Researcher: The target is a clathrin heavy chain linker core motif domain-containing protein from Bilateria, possibly a single domain of it: MVDVFTEYNLIQQCTSFLLDALKNNRPSEGPLQTRLLEMNLMHAPQVADAILGNQMFTHYDRAHIAQLCEKAGLLQRALEHYTDLYDIKRAVVHTHLLNPEWLVNFFGSLSVEDSLECLRAMYRLTSGRTCR

The starting design is an 84-residue minibinder: SDDEDEEEEERELLFFKYLISLLVRVAKLHLKKGKPSKKELIRAVKDFLEDNDIDEDIQEYIIDKVEEALDKVEAENDSDDDDS

Modelled complex:
Amino acid sequence: MVDVFTEYNLIQQCTSFLLDALKNNRPSEGPLQTRLLEMNLMHAPQVADAILGNQMFTHYDRAHIAQLCEKAGLLQRALEHYTDLYDIKRAVVHTHLLNPEWLVNFFGSLSVEDSLECLRAMYRLTSGRTCR
Amino acid sequence: SDDEDEEEEERELLFFKYLISLLVRVAKLHLKKGKPSKKELIRAVKDFLEDNDIDEDIQEYIIDKVEEALDKVEAENDSDDDDS
Repeated sequence: MVDVFTEYNLIQQCTSFLLDALKNNRPSEGPLQTRLLEMNLMHAPQVADAILGNQMFTHYDRAHIAQLCEKAGLLQRALEHYTDLYDIKRAVVHTHLLNPEWLVNFFGSLSVEDSLECLRAMYRLTSGRTCR
Repeated sequence: SDDEDEEEEERELLFFKYLISLLVRVAKLHLKKGKPSKKELIRAVKDFLEDNDIDEDIQEYIIDKVEEALDKVEAENDSDDDDS
């Protein structure tokens, strides 16, 4: 059985290799970009956050990676990837306490209608807590 | 149980005030970007509040806050915007 240190070291070695191998962001390498991000979102979220923040890759499965970002607590990264208002509303209700300046700018990037729907989702969370 | 209800109501009020602050800031940002006009923004907010069964007194409060903020943005734009 591989212990935790050995598994972590193998993940780090694989990450280092793939970062170099994939550095040219080729369209055909999308599946490997996805695997690299997936592995790090599961085992080293800070590494995944750095990769996403530097915009190193553009050919990975964005919908899948967005869901993994959300599960890893990287809500800003998830919101940067989501395009469906349903997904955006689900993630945004958890960001209200962390960075209001970023959230305002994010809403500014949406249509007025979508921004209002996000605010409604946040409001309904409060209403759902208040039993009459 | 009364203490729990009172604490929950206070948290809800604080969160609602936070949401109004966000709404105002978002409306200002959209107007600065020039996508919808002030008139279009106000109409969208009114329609949204009515569609979500927000109490009419609260709707009026929110609309007044949004309109006040948008008026400040337009005043700043007019002083900087010298059309040829």

Where do they meet?

Modeller: The site is a mostly helical stretch of the target, roughly T95 to T130. The binder's first helix lies along a largely nonpolar surface that includes target V104, F107, L119, M122 and Y123. Binder H30 and K33 hydrogen-bond to the target backbone, while the second helix covers target V112, L116 and R120. All structures and binding effects here come from generating and evaluating computed interfaces, and none is measured.

Researcher: The first trial changes the binder's Y to F at position 18 and L to D at position 29. What happens?

Modeller: Predicted affinity is far lower, and the binder cannot be placed reliably. Y18 hydrogen-bonds to the backbone of target H96, and L29 rests against target V104 and G108. Changing the former or putting a charge on that nonpolar patch could each be responsible.

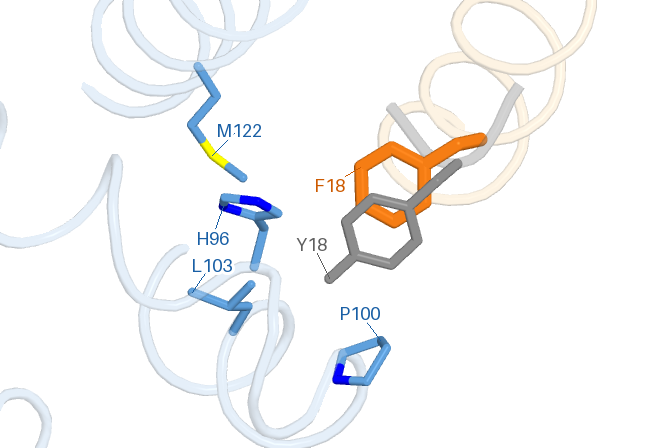
Y to F at position 18 is shown near target H96 and P100, with the old side chain gray, the new one orange and target residues blue. Throughout, dashed lines are the polar contacts of just the one model drawn; only those that persist from model to model count as bonds in the text.

Researcher: What about E to Q at position 12 with F to L at position 15?

Modeller: The pair is predicted to be tolerated, without gain, so the starting sequence remains the working design. Either residue at 12 only grazes target T126. L15 keeps T126 but loses target H96 and M122, suggesting that the ring's extra reach matters little.

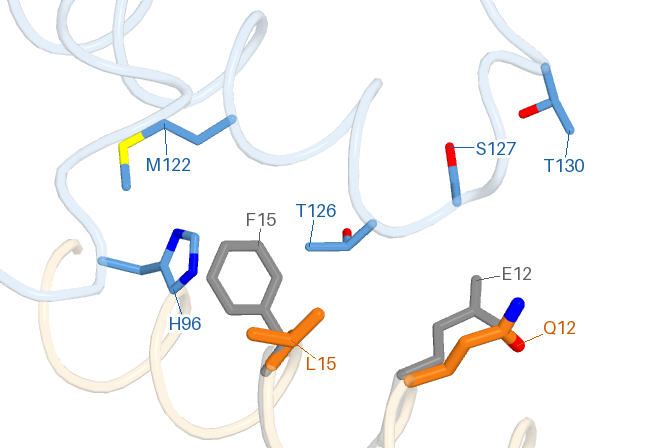
F to L at position 15 and E to Q at position 12 appear with target H96, M122 and T126.

Researcher: And F to L at position 16 with L to V at position 23?

Modeller: That variant is much less likely to bind, by the model. F16 leans on target Y123, whereas L16 finds no lasting partner, and V23 hardly reaches target L119, which L23 covers. Smaller side chains probably loosen the fit at one or both sites.

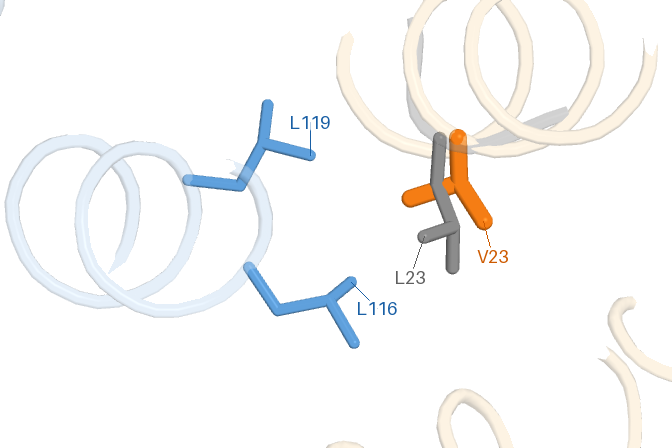
L to V at position 23 is shown with target L116 and L119.

Researcher: How do L to V at position 22 and H to V at position 30 fare?

Modeller: They are predicted to be severely damaging, with no dependable bound arrangement. L22 normally meets target L119, and H30 hydrogen-bonds to target S115 and the F107 backbone. Valine is shorter than leucine and cannot make histidine's bonds, so either loss may matter.

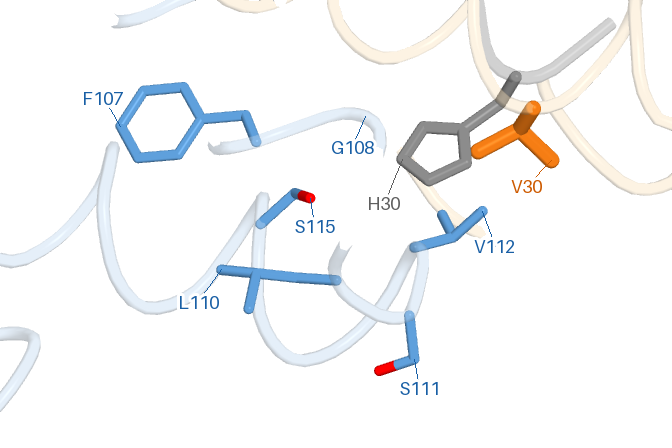
H to V at position 30 is overlaid on the earlier design's pose, beside target F107, V112 and S115.

Researcher: What does V to M at position 26 do alone?

Modeller: Predicted affinity is higher, and M26 enters the working design. V26 touches target V104 and F107; methionine keeps F107 and trades V104 for target S115 and L116. Its long, flexible chain plausibly fills this space better. Binder H30 swaps its bond with target S115 for one to the target's L110 backbone, and binder R25 loses a salt bridge with target E101.

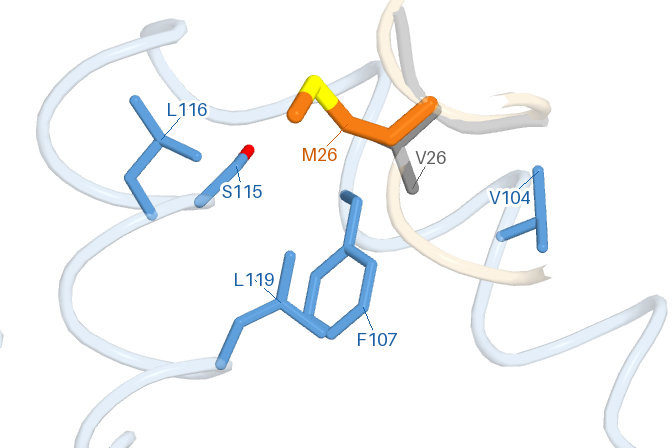
V to M at position 26 appears among target V104, F107, S115 and L116.

Researcher: Next come E to L at position 8, F to A at position 15 and M to T at position 26.

Modeller: Predicted affinity is about the same, and none is kept. Position 8 has no stable contact either way. A15 retains target T126 but not M122, T26 retains only target F107, and binder H30 exchanges its backbone bonds for one to target S115. These thinner contacts do not explain the even result.

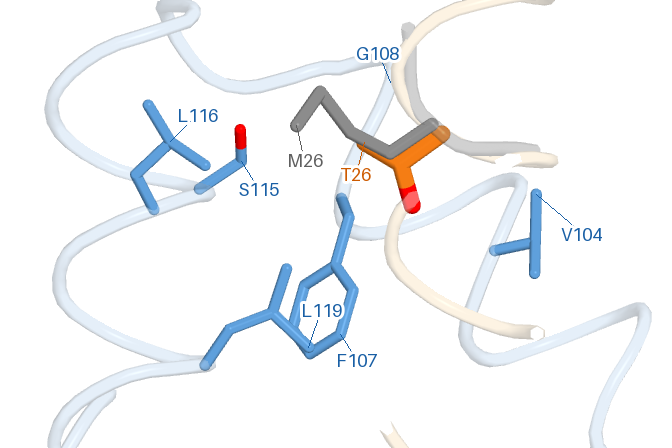
M to T at position 26 is shown with target F107, S115 and L116.

Researcher: What follows from E to D at position 12, Y to M at position 18 and L to E at position 41?

Modeller: Predicted affinity is much lower, and no convincing complex forms. E12 has no regular partner, but Y18 sits against target P100 and L41 against target V112. A carboxylate beside that valine is a plausible cause, though the mutations are not separated.

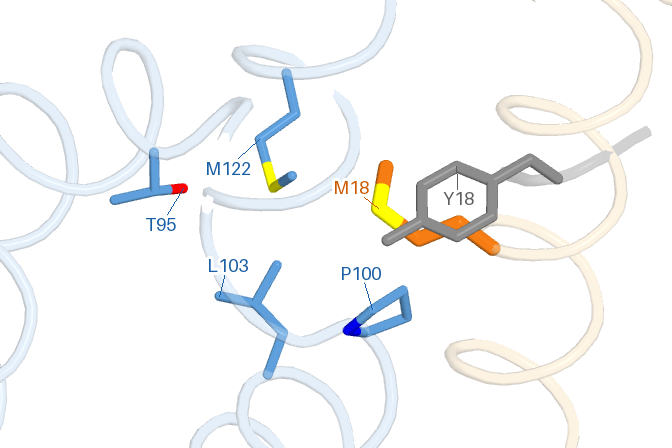
Y to M at position 18 appears near target T95, P100 and L103.

Researcher: Suppose F to A at position 15 comes with A to F at position 27?

Modeller: By the model, binding becomes far less likely. A15 again holds only target T126, while F27 reaches target V112 and L116, which A27 does not. Since A15 appears in an earlier tolerated combination, suspicion falls on F27, whose bulk may crowd the interface despite adding contacts.

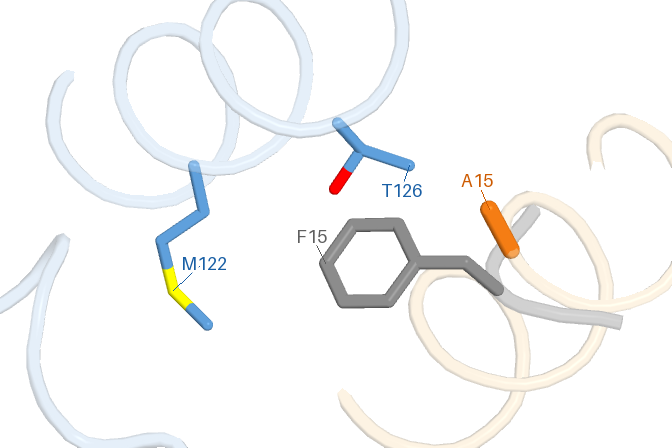
F to A at position 15 is shown beside target M122 and T126.

Researcher: And E to S at position 12 with L to D at position 23?

Modeller: This pair is predicted to be very damaging, leaving the binder's placement uncertain. E12 has little contact to lose, whereas L23 covers target L119. Burying a charged aspartate against leucine is probably the larger cost.

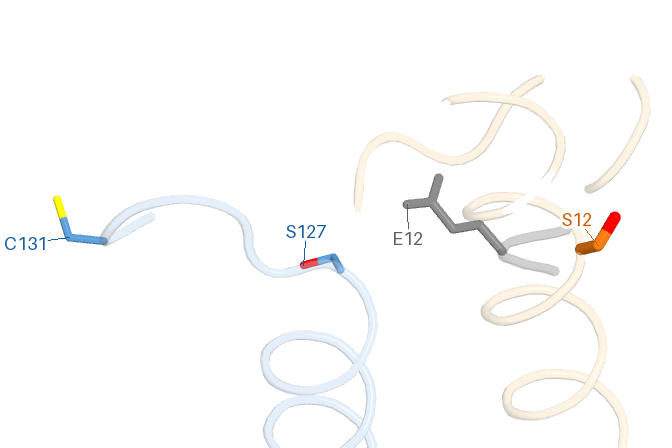
E to S at position 12 appears with target S127 and C131.

Researcher: How about E to D at position 12, H to F at position 30 and I to V at position 54?

Modeller: Predicted affinity is lower. D12 picks up target T130, and V54 preserves the contact with target Y123. F30 still lies against target G108, S111 and V112, but cannot make histidine's hydrogen bonds to the target backbone at F107 and L110, which may explain the decline.

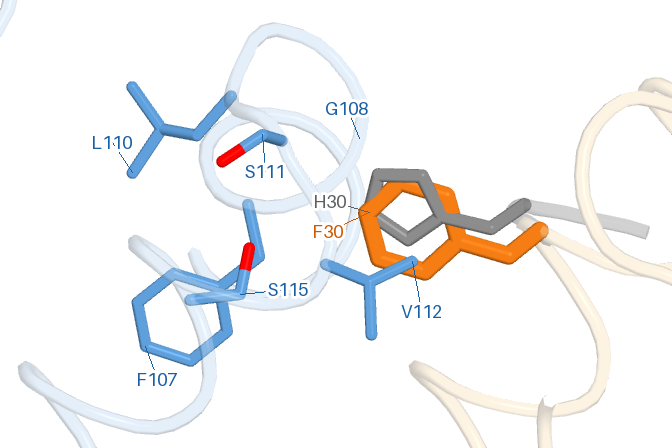
H to F at position 30 is shown among target F107, L110, S111 and V112.

Researcher: What do E to L at position 12 and F to Y at position 48 give?

Modeller: They give a far lower predicted affinity. L12 merely brushes the target. F48 contacts target L116, L119 and R120; tyrosine gives up L119 and hydrogen-bonds to target E117, while binder D51 loses its salt bridge with R120. The hydroxyl may pull the ring out of a better nonpolar fit.

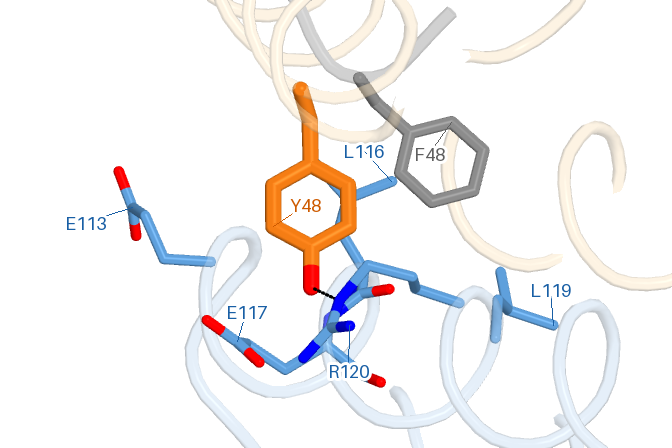
F to Y at position 48 appears with target L116, E117, L119 and R120.

Researcher: Consider L to F at position 19, L to K at position 41 and D to L at position 51.

Modeller: The combination is predicted to be strongly damaging, and yields no trustworthy complex. In the working design, L19 meets target M122 and Y123, L41 covers target V112, and D51 pairs with target R120. Added bulk, a misplaced charge or the missing salt bridge could each contribute.

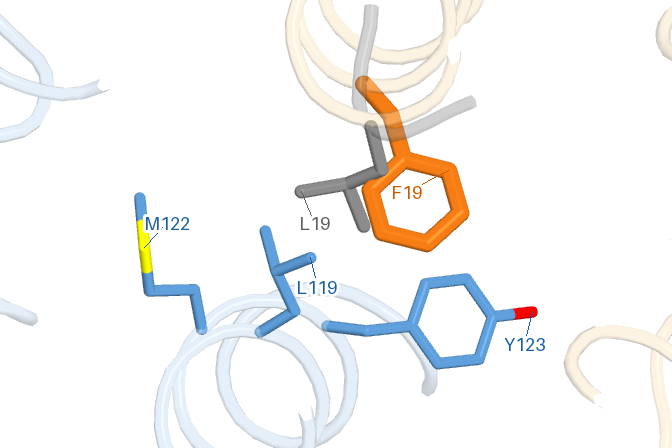
L to F at position 19 is shown with target L119, M122 and Y123.

Researcher: What about Y to F at position 18 with R to K at position 25?

Modeller: The design is less likely to bind, by the model. Position 18 still touches target P100 and position 25 still touches target V104, so the contacts offer no explanation.

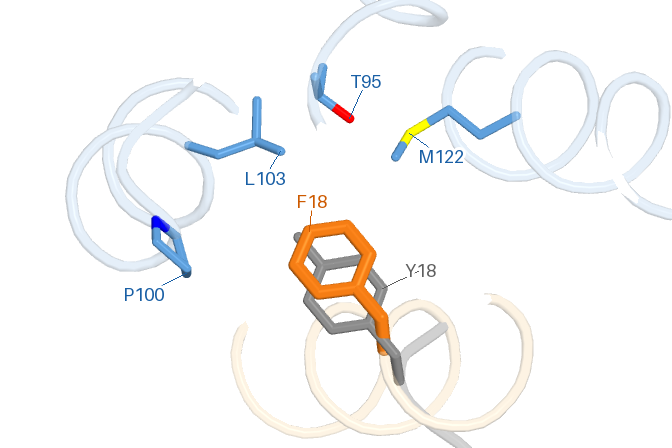
Y to F at position 18 appears near target T95, P100 and L103.

Researcher: And Y to R at position 18 with N to L at position 52?

Modeller: These are predicted to be advantageous, and both join M26 in the working design. R18 leaves target P100 and only skims target T95, H96 and L98. L52 keeps asparagine's contact with target Y123 and adds target R120, while binder L19 gains target L119. Better nonpolar packing may be the reason, but neither mutation can be credited alone.

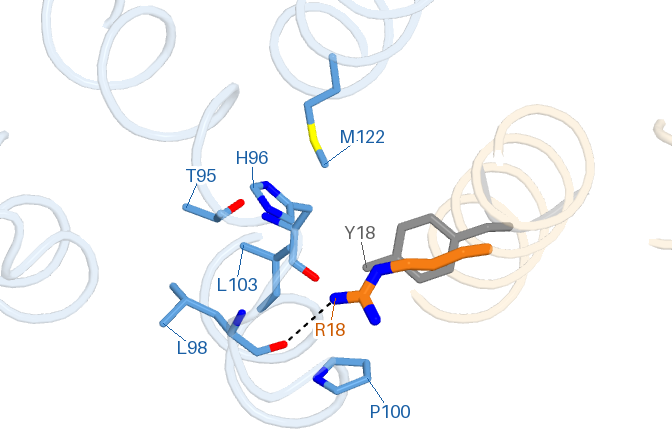
Y to R at position 18 is shown with target T95, H96, L98 and P100.

Researcher: How do L to Y at position 22, R to A at position 25 and P to Y at position 36 fare?

Modeller: Predicted affinity drops sharply. Y22 keeps target L103 and L119 but exchanges P100 for M122. A25 still meets target V104, and Y36 adds a backbone hydrogen bond to proline's partner, target V112. Binder M26 loses target F107, so the larger ring at 22 or the shortened chain at 25 may disturb the helix's seating.

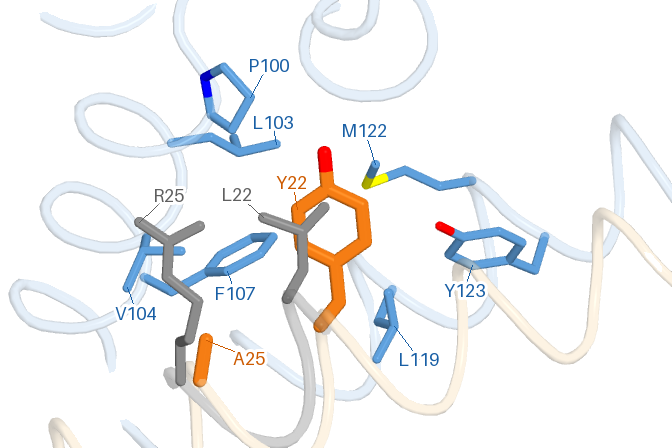
L to Y at position 22 and R to A at position 25 appear with target L103, V104, L119 and M122.

Researcher: What does I to A at position 20 do alone?

Modeller: It is predicted to be highly damaging. Neither residue consistently touches the target, yet binder L19, L22 and D51 lose packing against target L119, L103 and R120 respectively. Isoleucine probably supports the binder's own fold, holding interface residues in place.

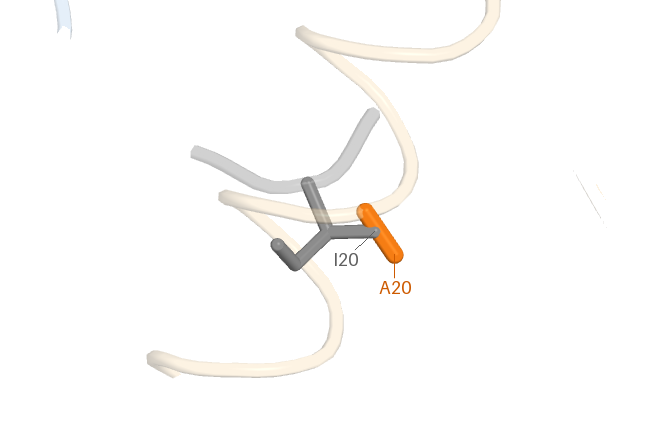
I to A at position 20 is shown, with no target residue near enough to draw.

Researcher: Suppose F to A at position 15, L to I at position 19 and P to Y at position 36 come together?

Modeller: That variant is more likely to bind, by the model, and becomes the working design. A15 retains target T126, while I19 keeps target Y123 and trades L119 for M122. Y36 again bonds to the backbone of target V112, a residue binder M26 now also touches. Closer engagement there may help, but A15 and Y36 each also occur in poorer variants, and I19 is not isolated.

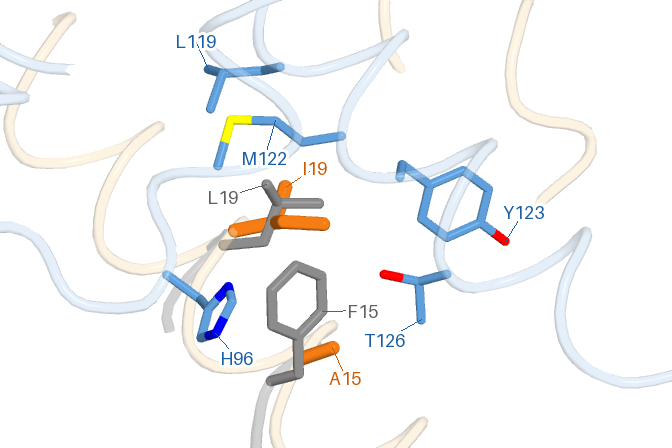
L to I at position 19 and F to A at position 15 appear with target L119, M122, Y123 and T126.

Researcher: And M to Y at position 26 with I to W at position 54?

Modeller: Predicted affinity is far lower, with no settled binding geometry. M26 nestles among target F107, V112, S115 and L116, where a rigid ring may not fit. I54 only grazes target Y123, but tryptophan's bulk could also interfere.

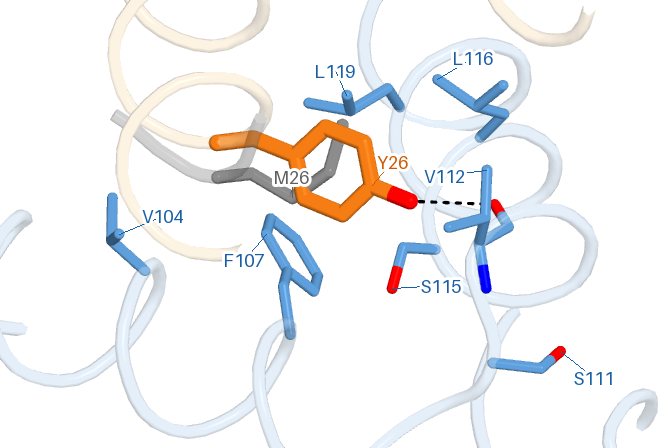
M to Y at position 26 is shown among target F107, V112, S115 and L116.

Researcher: Which design is best overall?

Modeller: The one carrying A15, R18, I19, M26, Y36 and L52. Its predicted affinity is far higher than the starting design's, and its interface is modelled with confidence: SDDEDEEEEERELLAFKRIISLLVRMAKLHLKKGKYSKKELIRAVKDFLEDLDIDEDIQEYIIDKVEEALDKVEAENDSDDDDS

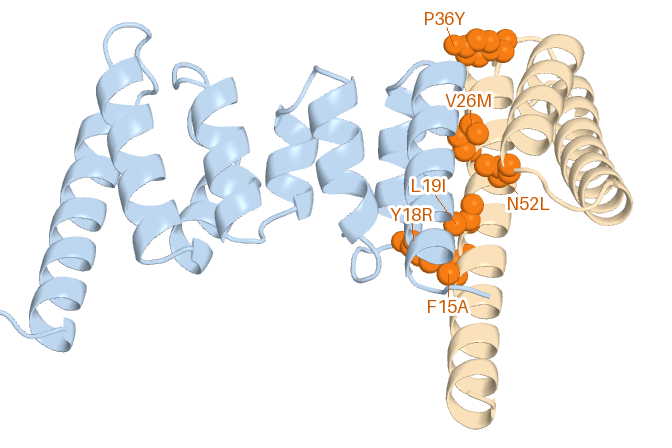
The whole final complex shows the target in pale blue and the binder in pale orange, with side chains that differ from the start as orange spheres.

Researcher: What does this target want from a binder?

Modeller: The predictions favor a closely fitted nonpolar face: binder F16, I19 and L52 on target Y123, binder L22, L23 and F48 around target L119, L29 on target V104, and L41 on target V112. Flexible methionine at 26 is the one gain shown in isolation. They also favor hydrogen-bonding side chains at binder positions 30, 33 and 36, facing the target backbone from F107 to V112, an acid at 51 opposite target R120, and isoleucine at 20 behind the interface. Position 15 can be small, and 18 accepts arginine.

The predictions disfavor trimming position 20. With less certainty, since these mutations come in combinations, they also disfavor charges at 23, 29 and 41, shorter chains at 16, 22 and 23, aromatic bulk at 19, 22, 26 and 27, a nonpolar residue at 30, and a hydroxyl on the ring at 48.